Student: A histidine on an exposed strand, close to an aromatic patch, marks this site on a bacterial RelE/StbE family toxin.

The target is: MKSVHTRQFKKLFDRLPPHIQEIARRKFELFQTNPYHPSFHRRIIQSTAHLPYPHHEFRITREYRATCFMDGDIHVWVFIGSHATFDQTY

The starting nanobody is: QVQLQESGGGLVQAGGSLRLSCTVSGRTDDIAVMGWFRQAAGKGREFVAAMEWFFGNTYHTDSVKGRFTISKDSAKNTMYLQMNSLKPEDTAVYYCAHSEDYTPRFPRTKNLNWGQGTQVTVSS

Predicted starting complex, target first:
């Protein structure tokens, strides 16, 4: 599975608590082998569903989310952060 | 500012191997993709291989698949190109490059930042 990241994603990732960074890394390793693993609770973010590139929400932990959009078969990761920040963004 | 320094080039017989290194310094948190390109005499630069720097996904041009492997050592901030089964057609100046923007479809050469290059010569 192919993934790329944006500058915004990297900045947001670097702001995460270190233990959340570790969990997120392990989740992205799982994602590379099974991008539809049920633990991600993958869903289209409804406020973006009308866009040419709808955004998908992934659960990292109970309180942290990551989002991407699809460019062909490539996942373009654009956001990672707390669910509160997610709600303010989407 | 990211600085790139290639090393490991040289003269090798056909069928031989070389490993190129690209040492990265400076503001490495801005790197999205690192890659290798090559330029044979009288030709334009062509894509060889690249790595998405966060997730580690790799890409190779068809002519080097199975022979060249891109990798990194994050502790040393170094990207490698292991070149096996070298052919005279692989003779070129090899450049490492980086991009700060995501580049979902390779090869792309626009808006890259380049190293100085290292010569690889493969003799018969």
């Amino acid at each position: 599975m192919k993934s790329v990241h944006t500058r915004q994603f990297k900045k947001l990732f670097d702001r995460l608590p270190p233990h959340i960074q570790e969990i997120a890394r392990r989740k992205f390793e799982l994602f590379q082998t099974n991008p539809y693993h049920p633990s991600f609770h993958r869903r289209i973010i409804q406020s973006t569903a009308h866009l040419p590139y709808p955004h998908h929400e992934f659960r990292i932990t109970r309180e942290y989310r990551a989002t991407c959009f699809m460019d062909g078969d490539i996942h373009v990761w654009v956001f990672i952060g707390s669910h509160a920040t997610f709600d303010q963004t989407y | 500012q990211v600085q790139l320094q290639e090393s490991g080039g040289g003269l090798v017989q056909a069928g031989g191997s070389l490993r190129l290194s690209c040492t990265v310094s400076g503001r490495t948190d801005d790197i999205a993709v690192m890659g290798w390109f090559r330029q044979a005499a009288g030709k334009g630069r062509e894509f060889v291989a690249a790595m998405e720097w966060f997730f580690g996904n790799t890409y190779h041009t068809d002519s080097v698949k199975g022979r060249f492997t891109i990798s990194k050592d994050s502790a040393k901030n170094t990207m490698y190109l292991q070149m096996n089964s070298l052919k005279p057609e692989d003779t070129a100046v090899y450049y490492c490059a980086h991009s700060e923007d995501y580049t979902p479809r390779f090869p792309r050469t626009k808006n890259l930042n380049w190293g100085q290059g290292t010569q690889v010569t493969v003799s018969s």

Tutor: We number each chain sequentially, without an antibody scheme. Every structure and outcome here is computed, not measured.

Student: What does F55V+D101N+R105Q do? The binder's Phe55 lies against target Ser3, Val4, His5, Phe9, Phe28 and Trp77, and its backbone hydrogen-bonds to Gln32. Binder Asp101 grazes Arg7, and Arg105 forms a salt bridge with Asp71.

Tutor: It is predicted to be harmful, with no reliable pose. Valine probably underfills the aromatic patch, but the lost charges could also contribute.

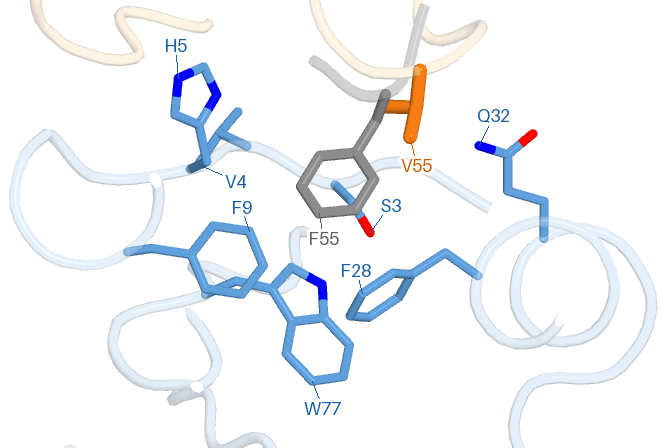
F55V overlaid on the earlier pose near Phe9, Phe28 and Trp77, with the old side chain gray, the new orange and target residues blue. Throughout, dashed lines are the polar contacts of just the one model drawn; the description keeps to bonds found in a majority of the models.

Student: And F54A+D101Y+Y102L? The binder's Phe54 contacts His5, Phe9, Lys10 and Phe13, with a backbone hydrogen bond to Arg25. Its Asp101 brushes Arg7, and Tyr102 covers Val4 and Val76.

Tutor: This mutant is predicted to be very harmful. Its placement is uncertain, and losing either ring's packing could be responsible, as could the added bulk at 101.

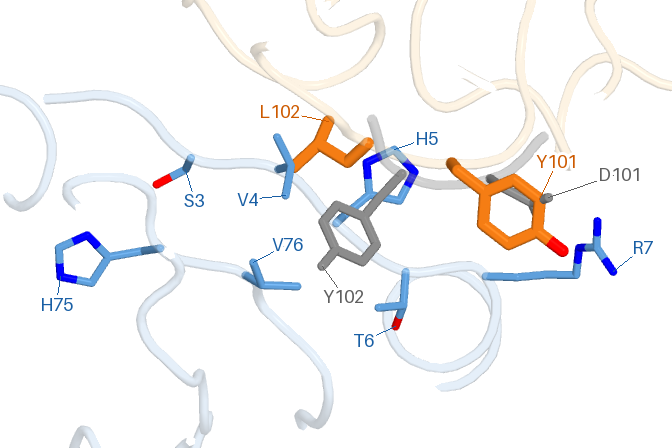
Y102L and D101Y overlaid on the earlier pose near target Val4, Arg7 and Val76.

Student: What about I31V+E52P+F55Y? Binder Ile31 skims His5, Glu52 packs against Val4 and His5 and hydrogen-bonds to the histidine's side chain and backbone, and Phe55 occupies the aromatic patch.

Tutor: The combination is predicted to be severely harmful and yields no dependable complex. Proline cannot reproduce the carboxylate's bonds, and tyrosine adds a hydroxyl in greasy surroundings; either might matter.

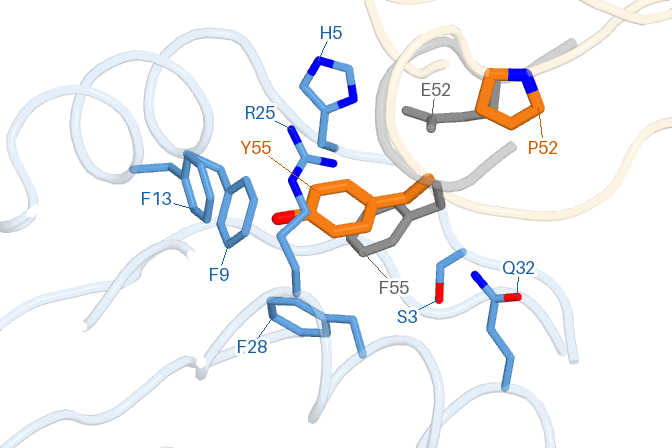
F55Y and E52P overlaid on the earlier pose near target His5, Phe9 and Phe28.

Student: How does D29A fare? This CDR1 aspartate only brushes the target's Lys10.

Tutor: It is predicted to be harmless, though no gain, so the starting design remains the incumbent, our best so far. Alanine brushes Lys10 too, suggesting the charge contributes little.

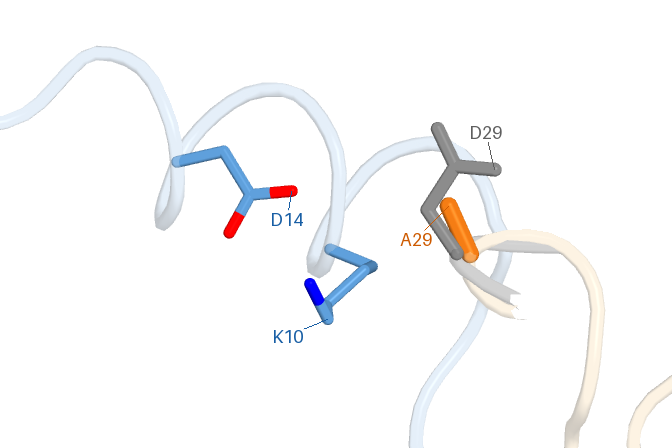
D29A beside target Lys10 and Asp14.

Student: What happens with N57G? Asn57, in CDR2, hydrogen-bonds to the backbone of target Met1 and Ser3 and leans on Lys2.

Tutor: The substitution is predicted to be very harmful, leaving the pose unresolved. Glycine has no side chain to make those bonds and may loosen the loop, at least with these neighbours.

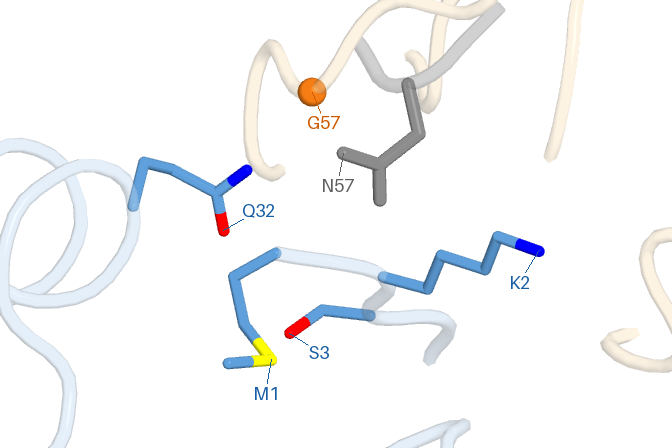
N57G beside target Met1, Lys2 and Ser3.

Student: And F54I, replacing the binder ring that sits among His5, Phe9, Lys10, Phe13 and Arg25?

Tutor: On its own it is predicted to be strongly harmful, and no convincing pose emerges. Isoleucine is still hydrophobic, so the patch probably favors the reach and flat face of a ring.

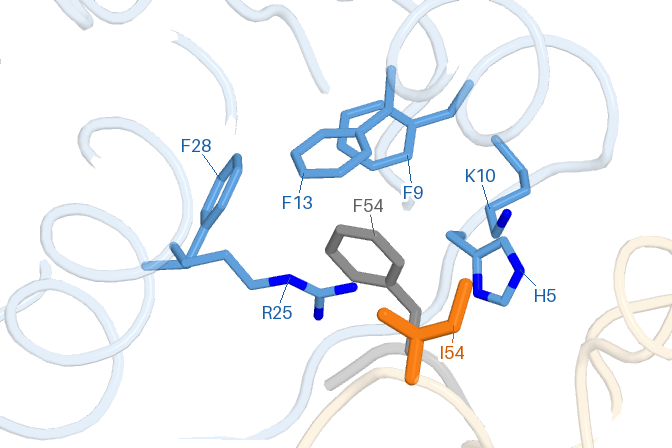
F54I overlaid on the earlier pose among target His5, Phe9, Phe13 and Arg25.

Student: What of N57G+Y59H+R105K? Binder Asn57 bonds to the target's first strand, Tyr59 rests on Lys2, and Arg105 pairs with Asp71.

Tutor: Together they are predicted to be harmless, and the incumbent stays. Gly57 and Lys105 make no lasting contact, His59 just grazes Lys2, and binder Thr58 loses its backbone bond to Lys2. So Asn57's bonds are not always needed; the contacts don't explain why glycine is tolerated here.

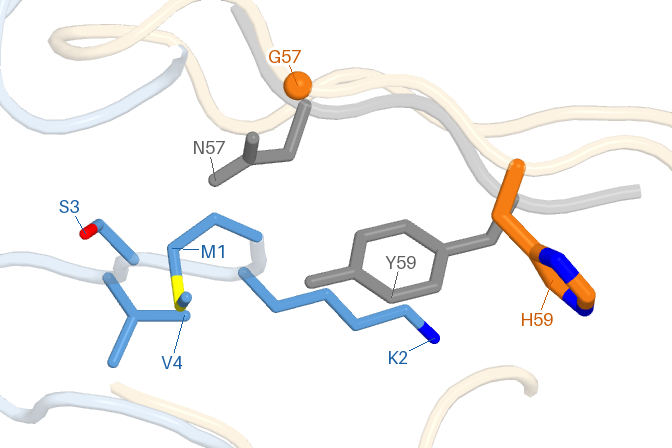
N57G and Y59H beside target Met1, Lys2, Ser3 and Val4.

Student: How about I31P+F54P+Y102T? The binder's Ile31 lightly meets His5, Phe54 sits against Phe9 and Phe13, and Tyr102 covers Val4 and Val76.

Tutor: That set is predicted to be very harmful, with no trustworthy placement. Two rings disappear and the prolines may distort their loops, so the causes cannot be separated.

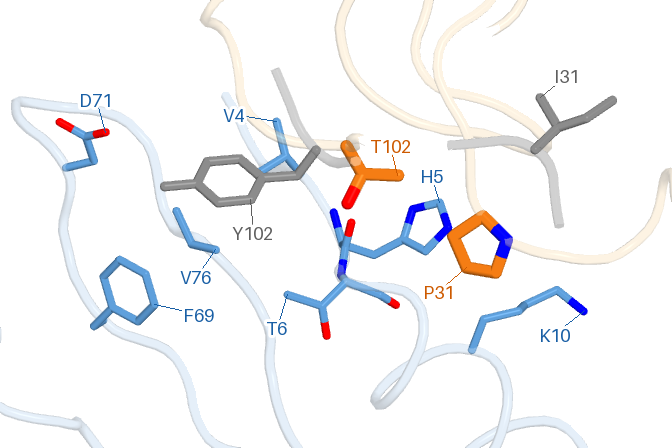
Y102T and I31P overlaid on the earlier pose near target Val4, His5 and Val76.

Student: And E52D+W53L+N57S? In CDR2, Glu52 hydrogen-bonds to His5, Trp53 has no consistent partner, and Asn57 bonds to the backbone of Met1 and Ser3.

Tutor: This mutant is predicted to be very helpful and becomes the incumbent. Asp52 keeps the bonds to His5, Leu53 grazes that histidine, and Ser57 retains the Lys2 contact and the Ser3 bond. Binder Ala32 now meets His5, while Tyr59 reaches Val4 and Ile74. Smaller side chains may let the nanobody settle closer, though no single substitution can take the credit.

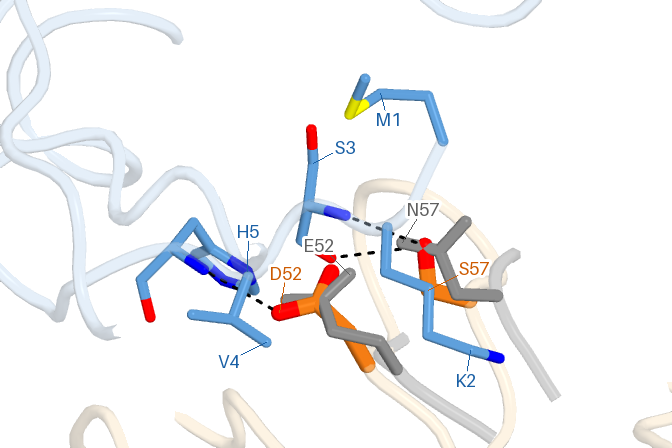
E52D and N57S along the target stretch from Met1 to His5.

Student: What does E100L do? Glu100, in CDR3, forms a salt bridge with target Arg7.

Tutor: It is predicted to be harmless, but is not kept. Leucine only brushes Arg7, while binder Arg105 gains a backbone hydrogen bond to Asp71. The bridge looks dispensable, perhaps because water competes for such charges.

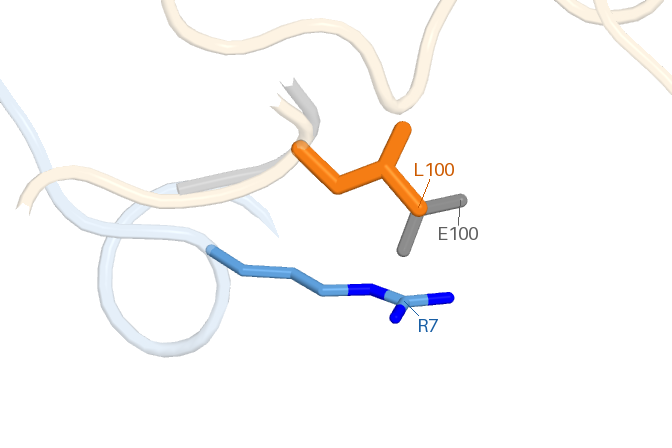
E100L beside target Arg7.

Student: And V33I? This CDR1 valine has no regular contact with the target.

Tutor: The change is predicted to be helpful and joins the incumbent. Ile33 makes no stable contact in this model either, but binder Pro104 now packs against target Tyr53 and Phe69, and Arg105 gains a backbone bond to Asp71. The extra carbon may act indirectly by repositioning CDR3.

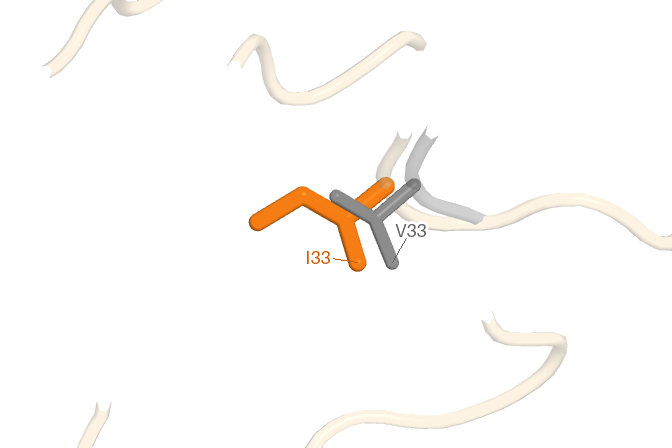
V33I, with no target residue near enough to draw.

Student: What about E100D+R108A+N111F, all in CDR3? Glu100 pairs with target Arg7, while Arg108 and Asn111 have no persistent partners.

Tutor: The trio is predicted to be helpful, giving a new incumbent. Asp100 keeps the salt bridge, and Ala108 and Phe111 make no steady contact. Binder Pro104 gains packing against Asp71 as Tyr102 loses it; Phe54 leaves Lys10, and Tyr59 leaves Val4. Those exchanges don't explain the gain, which might come from the loop's shape.

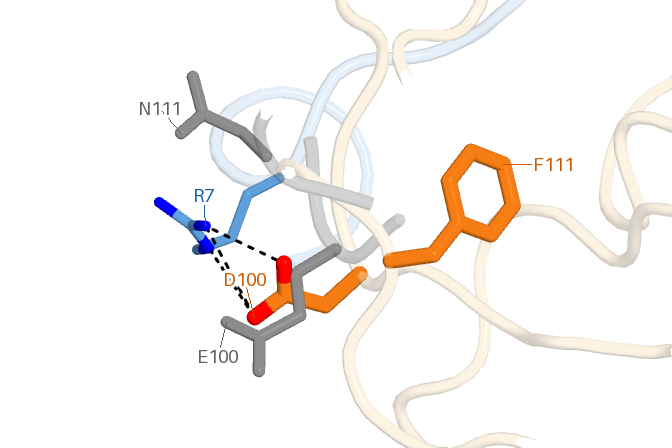
E100D and N111F, with target Arg7.

Student: How does D52W+D100Y+D101L fare? Binder Asp52 bonds to His5, and both CDR3 aspartates pair with Arg7. In the incumbent, Asp101 also packs against Thr6 and Arg7 and bonds to the arginine's backbone.

Tutor: It is predicted to be highly harmful, and no firm pose results. Since position 100 tolerated leucine, I suspect crowding at 52 or the loss of Asp101's bonds, though tyrosine could also misfit.

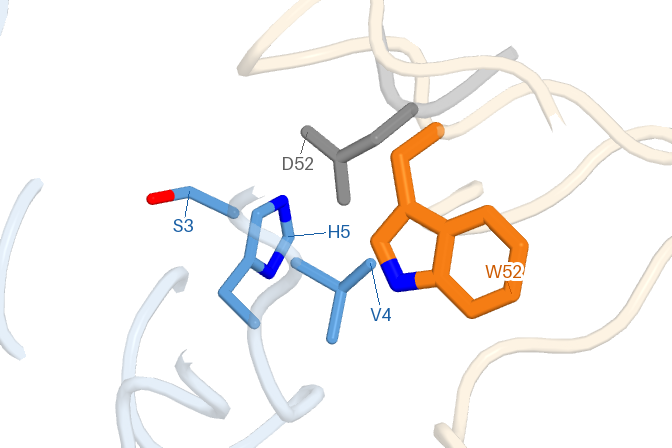
D52W beside target Ser3, Val4 and His5.

Student: And D52Y+F54T+F55M? Asp52 holds the target's His5, Phe54 contacts Phe9, Phe13, Arg25 and Phe28, and Phe55 reaches Phe9, Phe28 and Trp77.

Tutor: These substitutions are predicted to be very harmful, leaving the arrangement in doubt. Threonine and flexible methionine probably replace the rings poorly, and the carboxylate beside His5 is gone too.

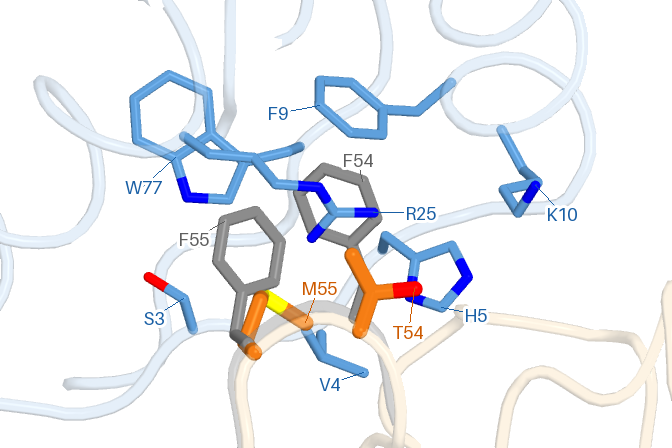
F55M and F54T overlaid on the earlier pose near target His5, Phe9 and Trp77.

Student: What of F55Y+S57W+D101Q? The binder's Phe55 sits in the aromatic patch, Ser57 touches Lys2 and bonds to Ser3, and Asp101 grips Arg7.

Tutor: The mutant is predicted to be severely harmful, without a credible pose. Tryptophan may crowd the strand, glutamine cannot form a salt bridge, and tyrosine's hydroxyl may lack room.

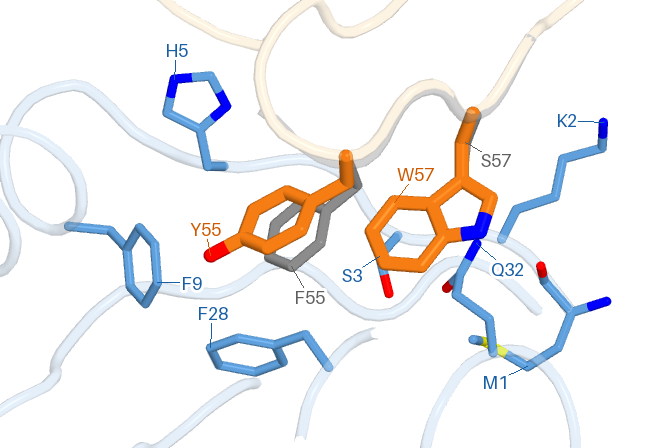
F55Y and S57W overlaid on the earlier pose near target Lys2, Ser3 and Phe28.

Student: And D52I+F55Y+Y102F? Binder Asp52 bonds to His5, Phe55 lies by Phe28 and Trp77, and Tyr102 covers Val4 and Val76 while hydrogen-bonding to Asp71.

Tutor: This is predicted to be very harmful, and its pose is unreliable. The side-chain bonds at 52 and 102 become impossible, a plausible cause. Every mutant containing F55Y fares badly, but that substitution never appears alone.

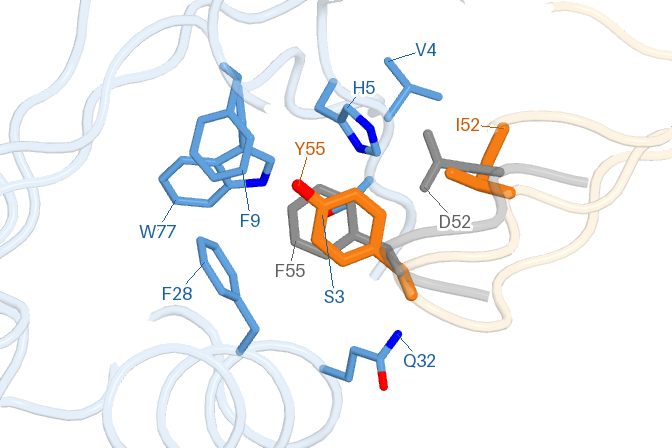
F55Y and D52I beside target Val4, His5, Phe28 and Trp77.

Student: Which design comes out best?

Tutor: The incumbent, carrying V33I+E52D+W53L+N57S+E100D+R108A+N111F. It is predicted to be far better than the start, with a confidently modelled interface in which binder Ile33 now touches Val4.

Its sequence is: QVQLQESGGGLVQAGGSLRLSCTVSGRTDDIAIMGWFRQAAGKGREFVAAMDLFFGSTYHTDSVKGRFTISKDSAKNTMYLQMNSLKPEDTAVYYCAHSDDYTPRFPATKFLNWGQGTQVTVSS

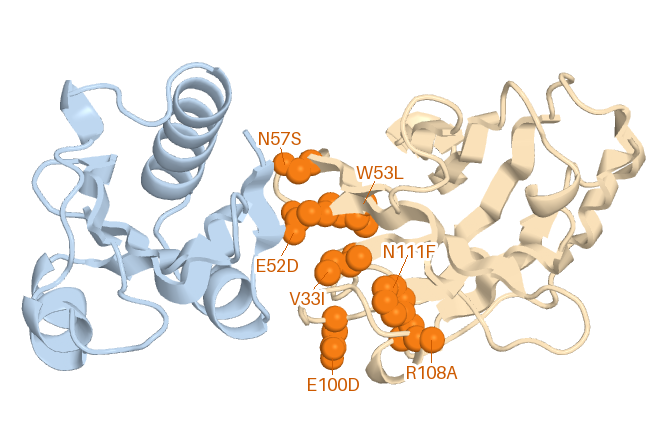
The whole complex, with the target pale blue, the binder pale orange and the changed side chains as orange spheres.

Student: So what does this target want?

Tutor: The predictions favor phenylalanines at binder positions 54 and 55, against the target's Phe9, Phe13, Phe28 and Trp77, with the clearest evidence at 54. Beside them, they favor a carboxylate at 52 bonding to His5, and a small polar residue at 57 bonding to the backbone of Ser3. Isoleucine at 33 seems to support the fit.

In CDR3, the favored design has Asp101 on Arg7, and Tyr102 covering Val4 and Val76 with its hydroxyl bonded to Asp71, though neither is tested alone. The charges at 29 and 100 appear optional. The predictions argue against trading the CDR2 phenylalanines for nonaromatic residues, against a lone glycine at 57 and, on the evidence of combined substitutions, against tyrosine at 55, bulk at 57, or anything bulky or nonpolar at 52.